User: How does this starting nanobody sit on its target, a tetratricopeptide repeat protein from Alteromonadales?

Target: MNQPPHYEKVLDLALEIVNAEDKTLEWQAYNQLNLICKTHENSDLDHPFQWETLGDYTRDPEKALPIYFKALNLASLKGFTDYIASINLAISEQYKELSNFDKAWEYANLAQESAVKLSNLSLKQEISEMLIELSKST

Nanobody: QVQLQESGGGLVQAGGSLRLSCAASGSDFRAGFTTWYRQAPGKQREWVATMNSRGFTIYASSVEGRFTLSRDNAKNTVYLQMNSLKPEDTAVYYCNLQTSFGSYWGQGTQVTVSS

This is the structural model for those sequences.
């Protein structure tokens, strides 16, 4: 499994975003996370982990979706099936937030397809619960 | 108010296994990130493993392949399965939950690995 090259800094910045005392500090930590993603984009240090994390802390679903699609494309090129499953579920969550239930359903199913051979039962359970929830919204 | 309770620590021989538990009340583990940290005497607190709200997991390189983080939503409990334990794994292990409302910590559970 390829270890994300900046995992400690990315996690530290995520903690700073959550614990920020005001919006200025929150925005500064978010910008540093964005800078890690942009600085290493298309290099050997590019990785879906930092893009997915950036998406996770992007409050506006319409701004988060392009970030997740970048993470998804990179995970797909690298063959990282566990990231593909997690990111597709995150995309499904964003479309659900936007009340685009057809797209939410589509991406939840893509997450399930990617997760078939994974051993991460917690991720598989969350995907199944999303599919059940979306089936009730139709 | 959110409370976390760790359990499952103890004394084990090198090469052995332990499973740590972190049970939550007042908040759902699905509401944020769950992280295990550890701190040995005289050392800085070290990140061990993190699970996001979707159940995706990532591990520190020192424990990857030996430790497995999992979650039981029905029991609102997160587990850290620790296999192939080494004396350098000896530490107090802390569970942390980070949500949009704040960061919450357990009291810690001691893990001691004898050589």
């Amino acid at each position: 499994m390829n270890q994300p090259p900046h995992y400690e800094k990315v996690l530290d910045l995520a903690l700073e975003i959550v614990n920020a005392e005001d919006k200025t500090l929150e925005w500064q930590a978010y910008n540093q996370l964005n800078l890690i993603c942009k600085t290493h984009e298309n290099s050997d240090l590019d990785h879906p982990f930092q893009w997915e994390t950036l998406g996770d802390y992007t409050r506006d679903p319409e701004k988060a979706l392009p970030i997740y699609f970048k993470a998804l494309n990179l995970a797909s090129l690298k063959g990282f099936t566990d990231y593909i499953a997690s990111i597709n579920l995150a995309i499904s969550e964003q479309y659900k937030e936007l009340s685009n239930f057809d797209k939410a359903w589509e991406y939840a199913n893509l997450a399930q397809e990617s997760a078939v051979k994974l051993s991460n039962l917690s991720l598989k359970q969350e995907i199944s619960e999303m599919l059940i929830e979306l089936s009730k919204s139709t | 108010q959110v409370q976390l309770q760790e359990s499952g620590g103890g004394l084990v021989q090198a090469g052995g296994s332990l499973r740590l538990s972190c049970a939550a009340s007042g908040s759902d583990f699905r509401a944020g990130f769950t992280t295990w940290y550890r701190q040995a005497p005289g050392k800085q607190r070290e990140w061990v493993a993190t699970m996001n709200s979707r159940g995706f997991t990532i591990y520190a390189s020192s424990v990857e392949g030996r430790f497995t983080l999992s979650r039981d939503n029905a029991k609102n409990t997160v587990y850290l399965q620790m296999n192939s334990l080494k004396p350098e794994d000896t530490a107090v292990y802390y569970c942390n939950l980070q949500t949009s409302f704040g960061s919450y910590w357990g009291q810690g559970t001691q893990v001691t690995v004898s050589s």

Model: The structures and outcomes here are computational predictions of the interface, not measurements. Numbering is sequential along each chain, without an antibody scheme.

In the binder's CDR2, Arg54 reaches acidic target residues, while Phe56 and Ile58 cover neighboring surface. Binder Arg30, Arg71 and Asn73 converge on target Glu126. Framework Trp47 and CDR3's Gln98 lie along a target helix bearing Tyr7, Leu11 and Leu15.

User: What does Arg30Tyr/Gln98Phe do?

Model: CDR1's Arg30 forms salt bridges with target Glu126 and Glu129, and Gln98 rests against target Leu15. The candidate is a far poorer predicted binder, with no reliable placement on the target. Lost charge pairing or added bulk could be responsible.

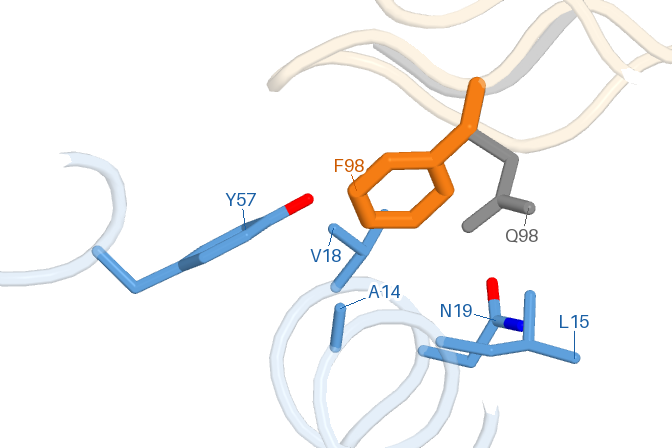
Gln98Phe is overlaid on the earlier pose, with the old side chain gray, the new one orange, and target residues including Leu15 and Val18 blue. The close-ups each come from a single predicted structure, whose polar contacts are dashed; the discussion ignores those that don't recur across predictions.

User: And Phe33Gln/Gln98Val?

Model: CDR1's Phe33 leans on target Tyr57, and Gln98 on target Leu15. This pair gives a better predicted binder and becomes the baseline. Gln33 only grazes target Leu11 and Tyr57, while Val98 meets both Leu15 and Val18. Valine plausibly suits that hydrophobic patch, though neither replacement can be credited alone.

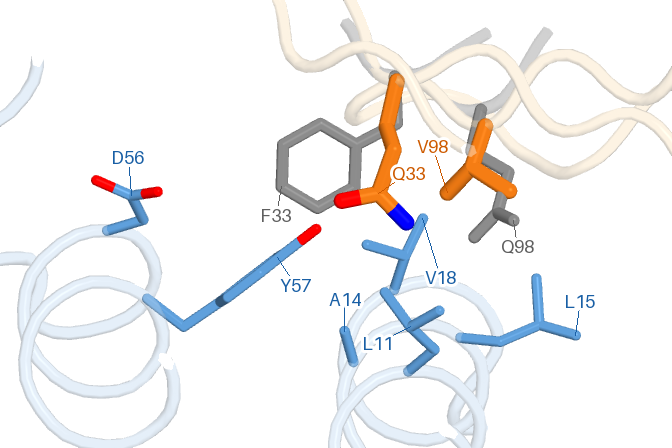
Phe33Gln/Gln98Val is shown with target Leu11, Leu15, Val18 and Tyr57.

User: What about Arg54Asn?

Model: Arg54 forms salt bridges with target Glu52, Asp56 and Glu93, hydrogen-bonds to Ser86, and lies against Leu89 and Ala90. The result is a much poorer predicted binder. Its pose is uncertain, but short, neutral asparagine probably cannot span this acidic site or balance its charge.

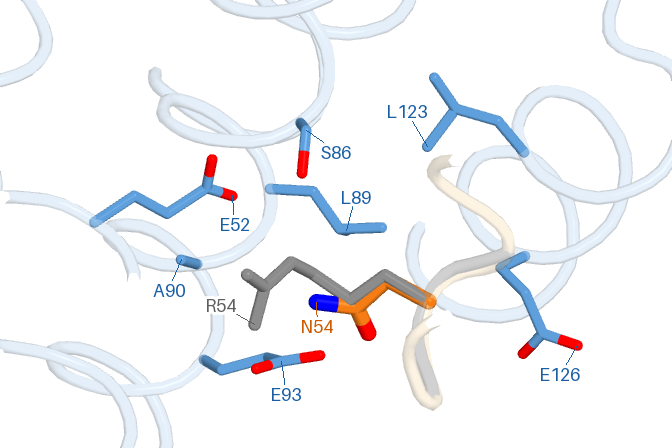
Arg54Asn is overlaid on the earlier pose near target Glu52, Ser86 and Glu93.

User: How does Gly55Tyr/Phe56Met fare?

Model: In CDR2, Gly55's backbone hydrogen-bonds to target Asn120, and Phe56 covers target Asp82, Tyr83 and Ser86. Predicted binding is far poorer, and no dependable complex emerges. Tyrosine may crowd or distort the loop where glycine fits, although methionine could also contribute.

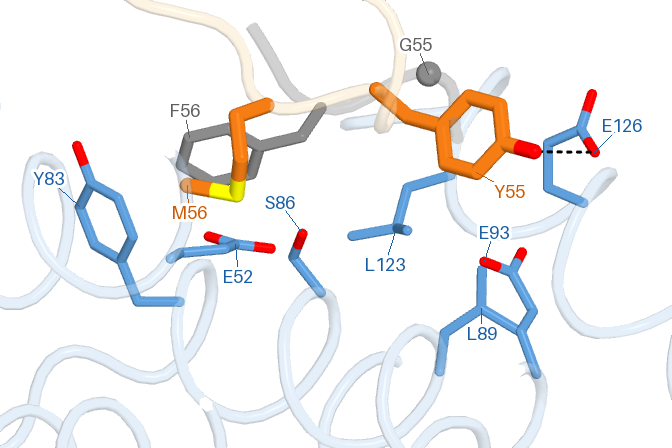
Gly55Tyr/Phe56Met appears with target Tyr83, Ser86 and Leu123.

User: What happens with Ser100Leu?

Model: Ser100 in CDR3 just brushes target Val18. The replacement makes a better predicted binder and is carried forward. Leu100 lightly contacts target Val18, Tyr57 and Arg59, and binder Asn52 gains a hydrogen bond to target Ser86. The interface may settle differently, since leucine's own contacts explain little.

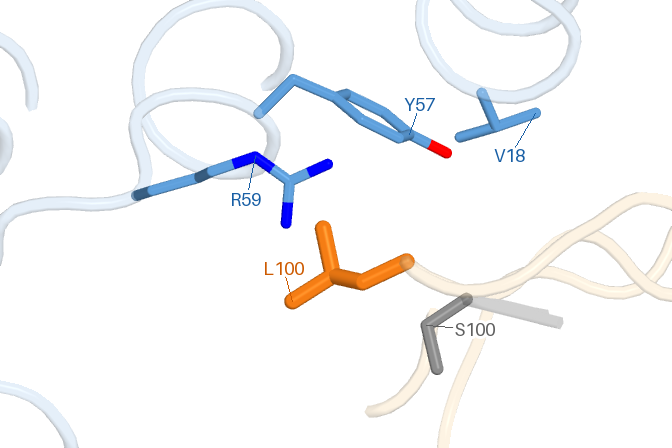
Ser100Leu is shown beside target Val18, Tyr57 and Arg59.

User: And Phe56Leu/Leu100Arg?

Model: Phe56 sits against target Asp82, Tyr83 and Ser86, while Leu100 has those light contacts. This candidate is a better predicted binder, so both replacements enter the baseline. Leu56 keeps the same partners, suggesting that an aromatic ring is unnecessary, and Arg100 only skims target Val18. The contacts do not reveal which change helps.

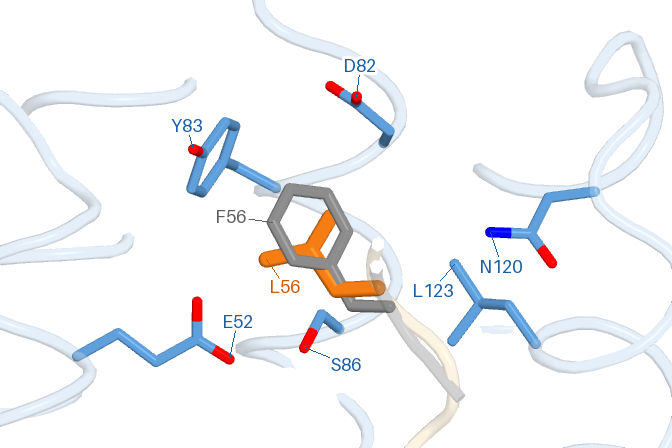
Phe56Leu appears with target Asp82, Tyr83 and Ser86.

User: What does Leu56Tyr do?

Model: Leu56 nestles against target Asp82, Tyr83 and Ser86. Tyrosine makes a far poorer predicted binder that cannot be placed with confidence. Because phenylalanine fits here in earlier designs, the extra hydroxyl may be harder to accommodate than the ring.

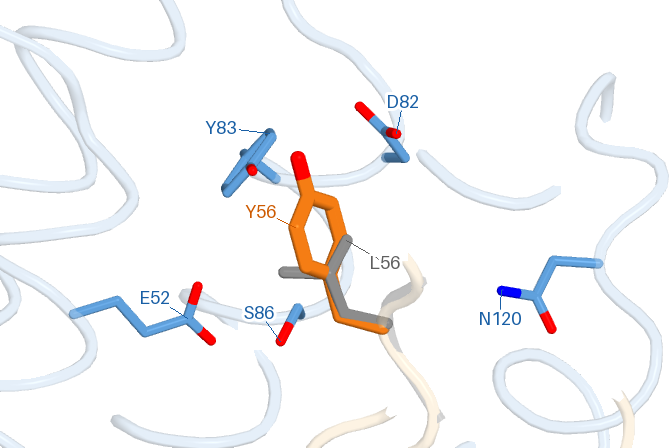
Leu56Tyr is overlaid on the earlier pose near target Asp82, Tyr83 and Ser86.

User: How about Thr50Ile/Arg54Lys?

Model: CDR2's Thr50 grazes target Leu11, and Arg54 bridges target Glu52, Asp56 and Glu93. The pair is a much poorer predicted binder. Lys54 retains salt bridges to Glu52 and Asp56 but loses Glu93 and the hydrogen bonds to target Ser86. Ile50 meets target Tyr7, and binder Trp47 and Thr57 gain hydrogen bonds to target Glu8 and Asn120, respectively, while Val98 loses its packing against target Val18. Positive charge alone probably cannot replace arginine's branched bonding group, though Ile50 may share the blame.

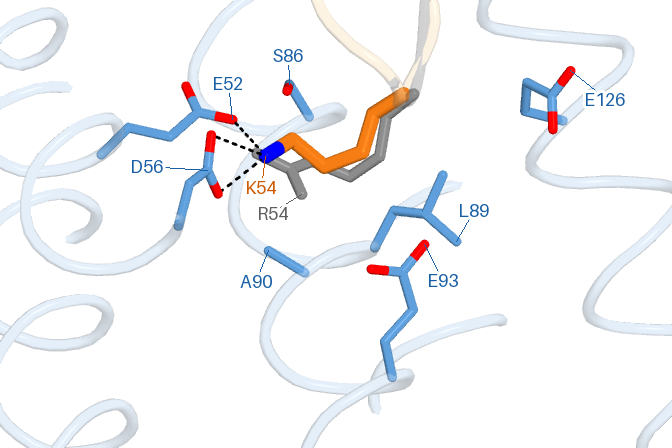
Arg54Lys is shown among target Glu52, Asp56, Ser86 and Glu93.

User: What follows from Ile58Glu?

Model: Ile58 in CDR2 contacts target Pro4 and Phe49. Predicted binding is about the same, and the baseline stays. Glu58 keeps Pro4 and trades Phe49 for packing and a hydrogen bond with target Tyr83, perhaps an even exchange.

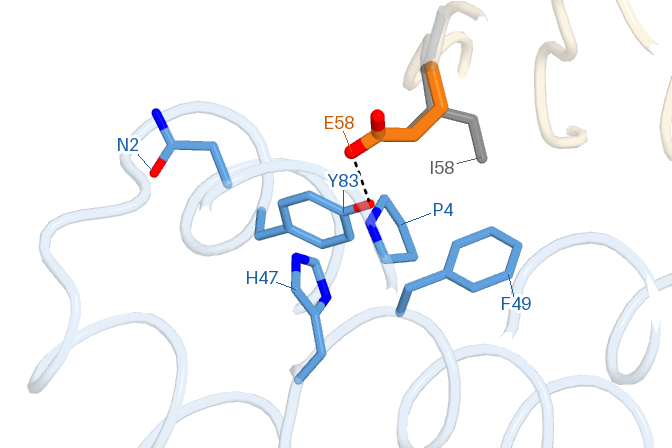
Ile58Glu appears with target Pro4, Phe49 and Tyr83.

User: And Ser53Arg?

Model: CDR2's Ser53 scarcely reaches target Glu126. The candidate is a comparable predicted binder and is not adopted. Arg53 forms a salt bridge with target Glu93, which may add little because binder Arg54 already pairs with it.

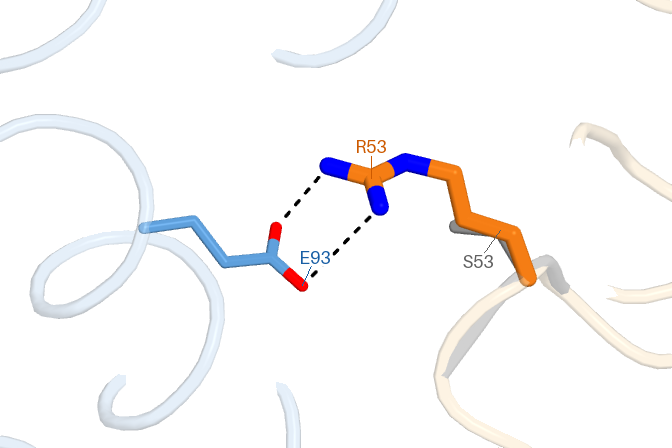
Ser53Arg is shown beside target Glu93.

User: What about Leu56Pro/Gly102Leu?

Model: Leu56 lies against target Asp82, Tyr83 and Ser86, and CDR3's Gly102 brushes target Val18. Together the replacements give a far poorer predicted binder without a trustworthy pose. Proline could distort CDR2, but this pair alone cannot separate the effects.

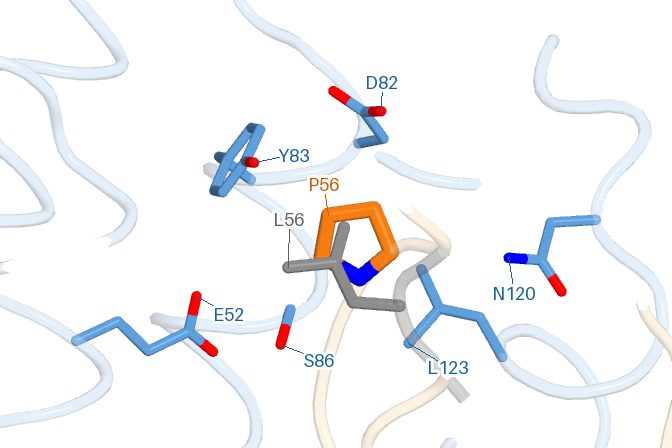
Leu56Pro is overlaid on the earlier pose beside target Asp82, Tyr83 and Ser86.

User: How does Leu56Tyr/Phe101Trp fare?

Model: Leu56 occupies that same patch, while CDR3's Phe101 has no consistent target contact. Predicted binding is much poorer. Tyr56 touches target Asp82 and Tyr83 but loses Ser86, and Trp101 finds no steady partner. Tyrosine is the likely cause, given its similar effect alone.

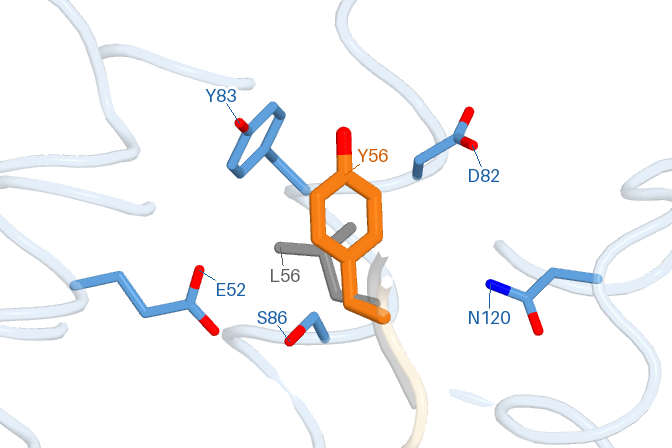
Leu56Tyr appears with target Asp82, Tyr83 and Ser86.

User: What does Arg100Tyr do?

Model: Arg100 only skims target Val18. The replacement leaves predicted binding essentially unchanged, so arginine stays. Tyr100 rests against target Arg59 and hydrogen-bonds to it, perhaps gaining little over the water it displaces.

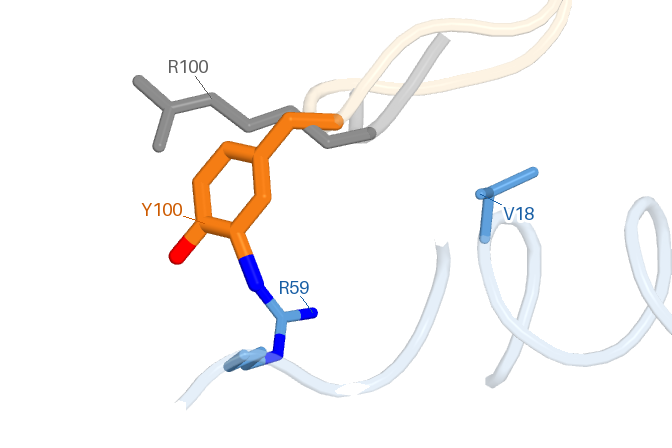
Arg100Tyr is shown with target Val18 and Arg59.

User: And Gly102Ser?

Model: Gly102 makes glancing contact with target Val18. This is a similar predicted binder, and the baseline holds. Ser102 grazes target Val18 and Asn19. Binder Ser103 gains a hydrogen bond to Asn19, while binder Arg100 comes near target Arg59, so repulsion may offset that bond.

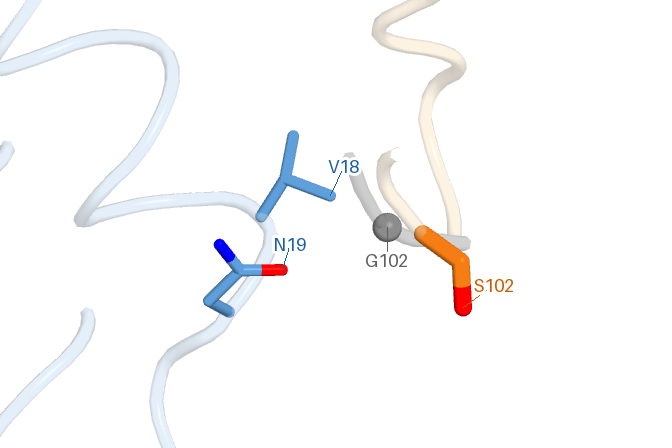
Gly102Ser appears beside target Val18 and Asn19.

User: What about Gly102Leu?

Model: Gly102 again starts at the edge of target Val18. Predicted binding hardly moves, and glycine is retained. Leu102 also just brushes Val18, and binder Ser103 gains a hydrogen bond to target Asn19. This tolerance points to proline as the problem in Leu56Pro/Gly102Leu.

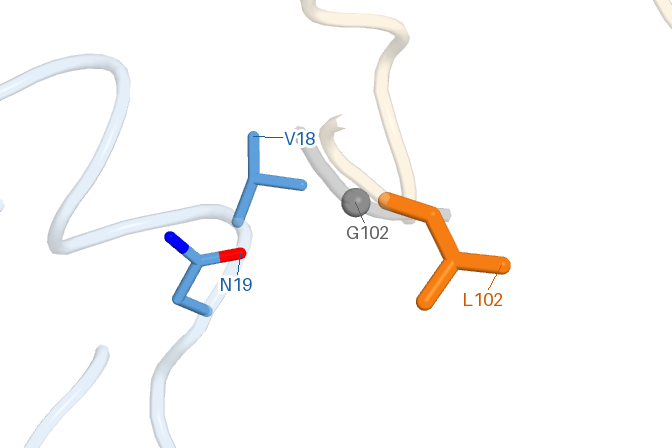
Gly102Leu is shown near target Val18 and Asn19.

User: Which design is best overall, and what does this target want?

Model: The baseline carrying Phe33Gln/Phe56Leu/Gln98Val/Ser100Arg leads, a far better predicted binder than the start.

Its sequence is: QVQLQESGGGLVQAGGSLRLSCAASGSDFRAGQTTWYRQAPGKQREWVATMNSRGLTIYASSVEGRFTLSRDNAKNTVYLQMNSLKPEDTAVYYCNLVTRFGSYWGQGTQVTVSS

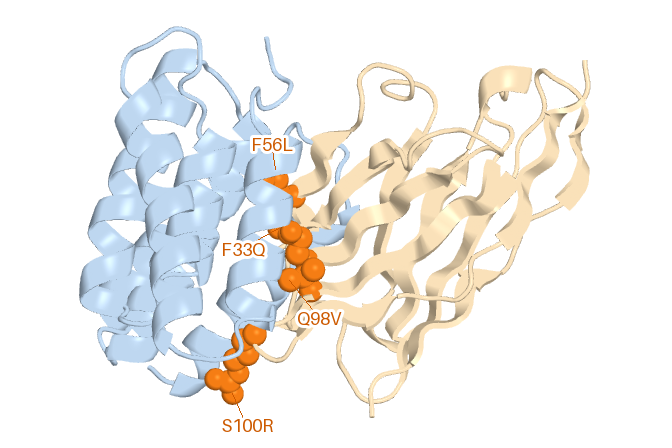
The final complex shows the target in pale blue and the binder in pale orange, with side chains that differ from the start as orange spheres.

The predictions favor arginine at binder position 54, reaching target Glu52, Asp56, Glu93 and Ser86. Beside it, they favor keeping Gly55 and placing leucine at 56 against target Asp82, Tyr83 and Ser86. A compact hydrophobic residue at 98 appears to suit target Leu15 and Val18, although the gains involving 56 and 98 both come from paired replacements. The best design also preserves Trp47 against target Tyr7 and Leu11, and Arg30, Arg71 and Asn73 around target Glu126.

Binder positions 53, 58, 100 and 102 tolerate different side chains, but an extra hydrogen bond or salt bridge there need not improve predicted binding. The predictions argue against shortening Arg54 or putting tyrosine at 56, and, less directly, against proline at 56, bulk at 55, and the Arg30Tyr/Gln98Phe combination.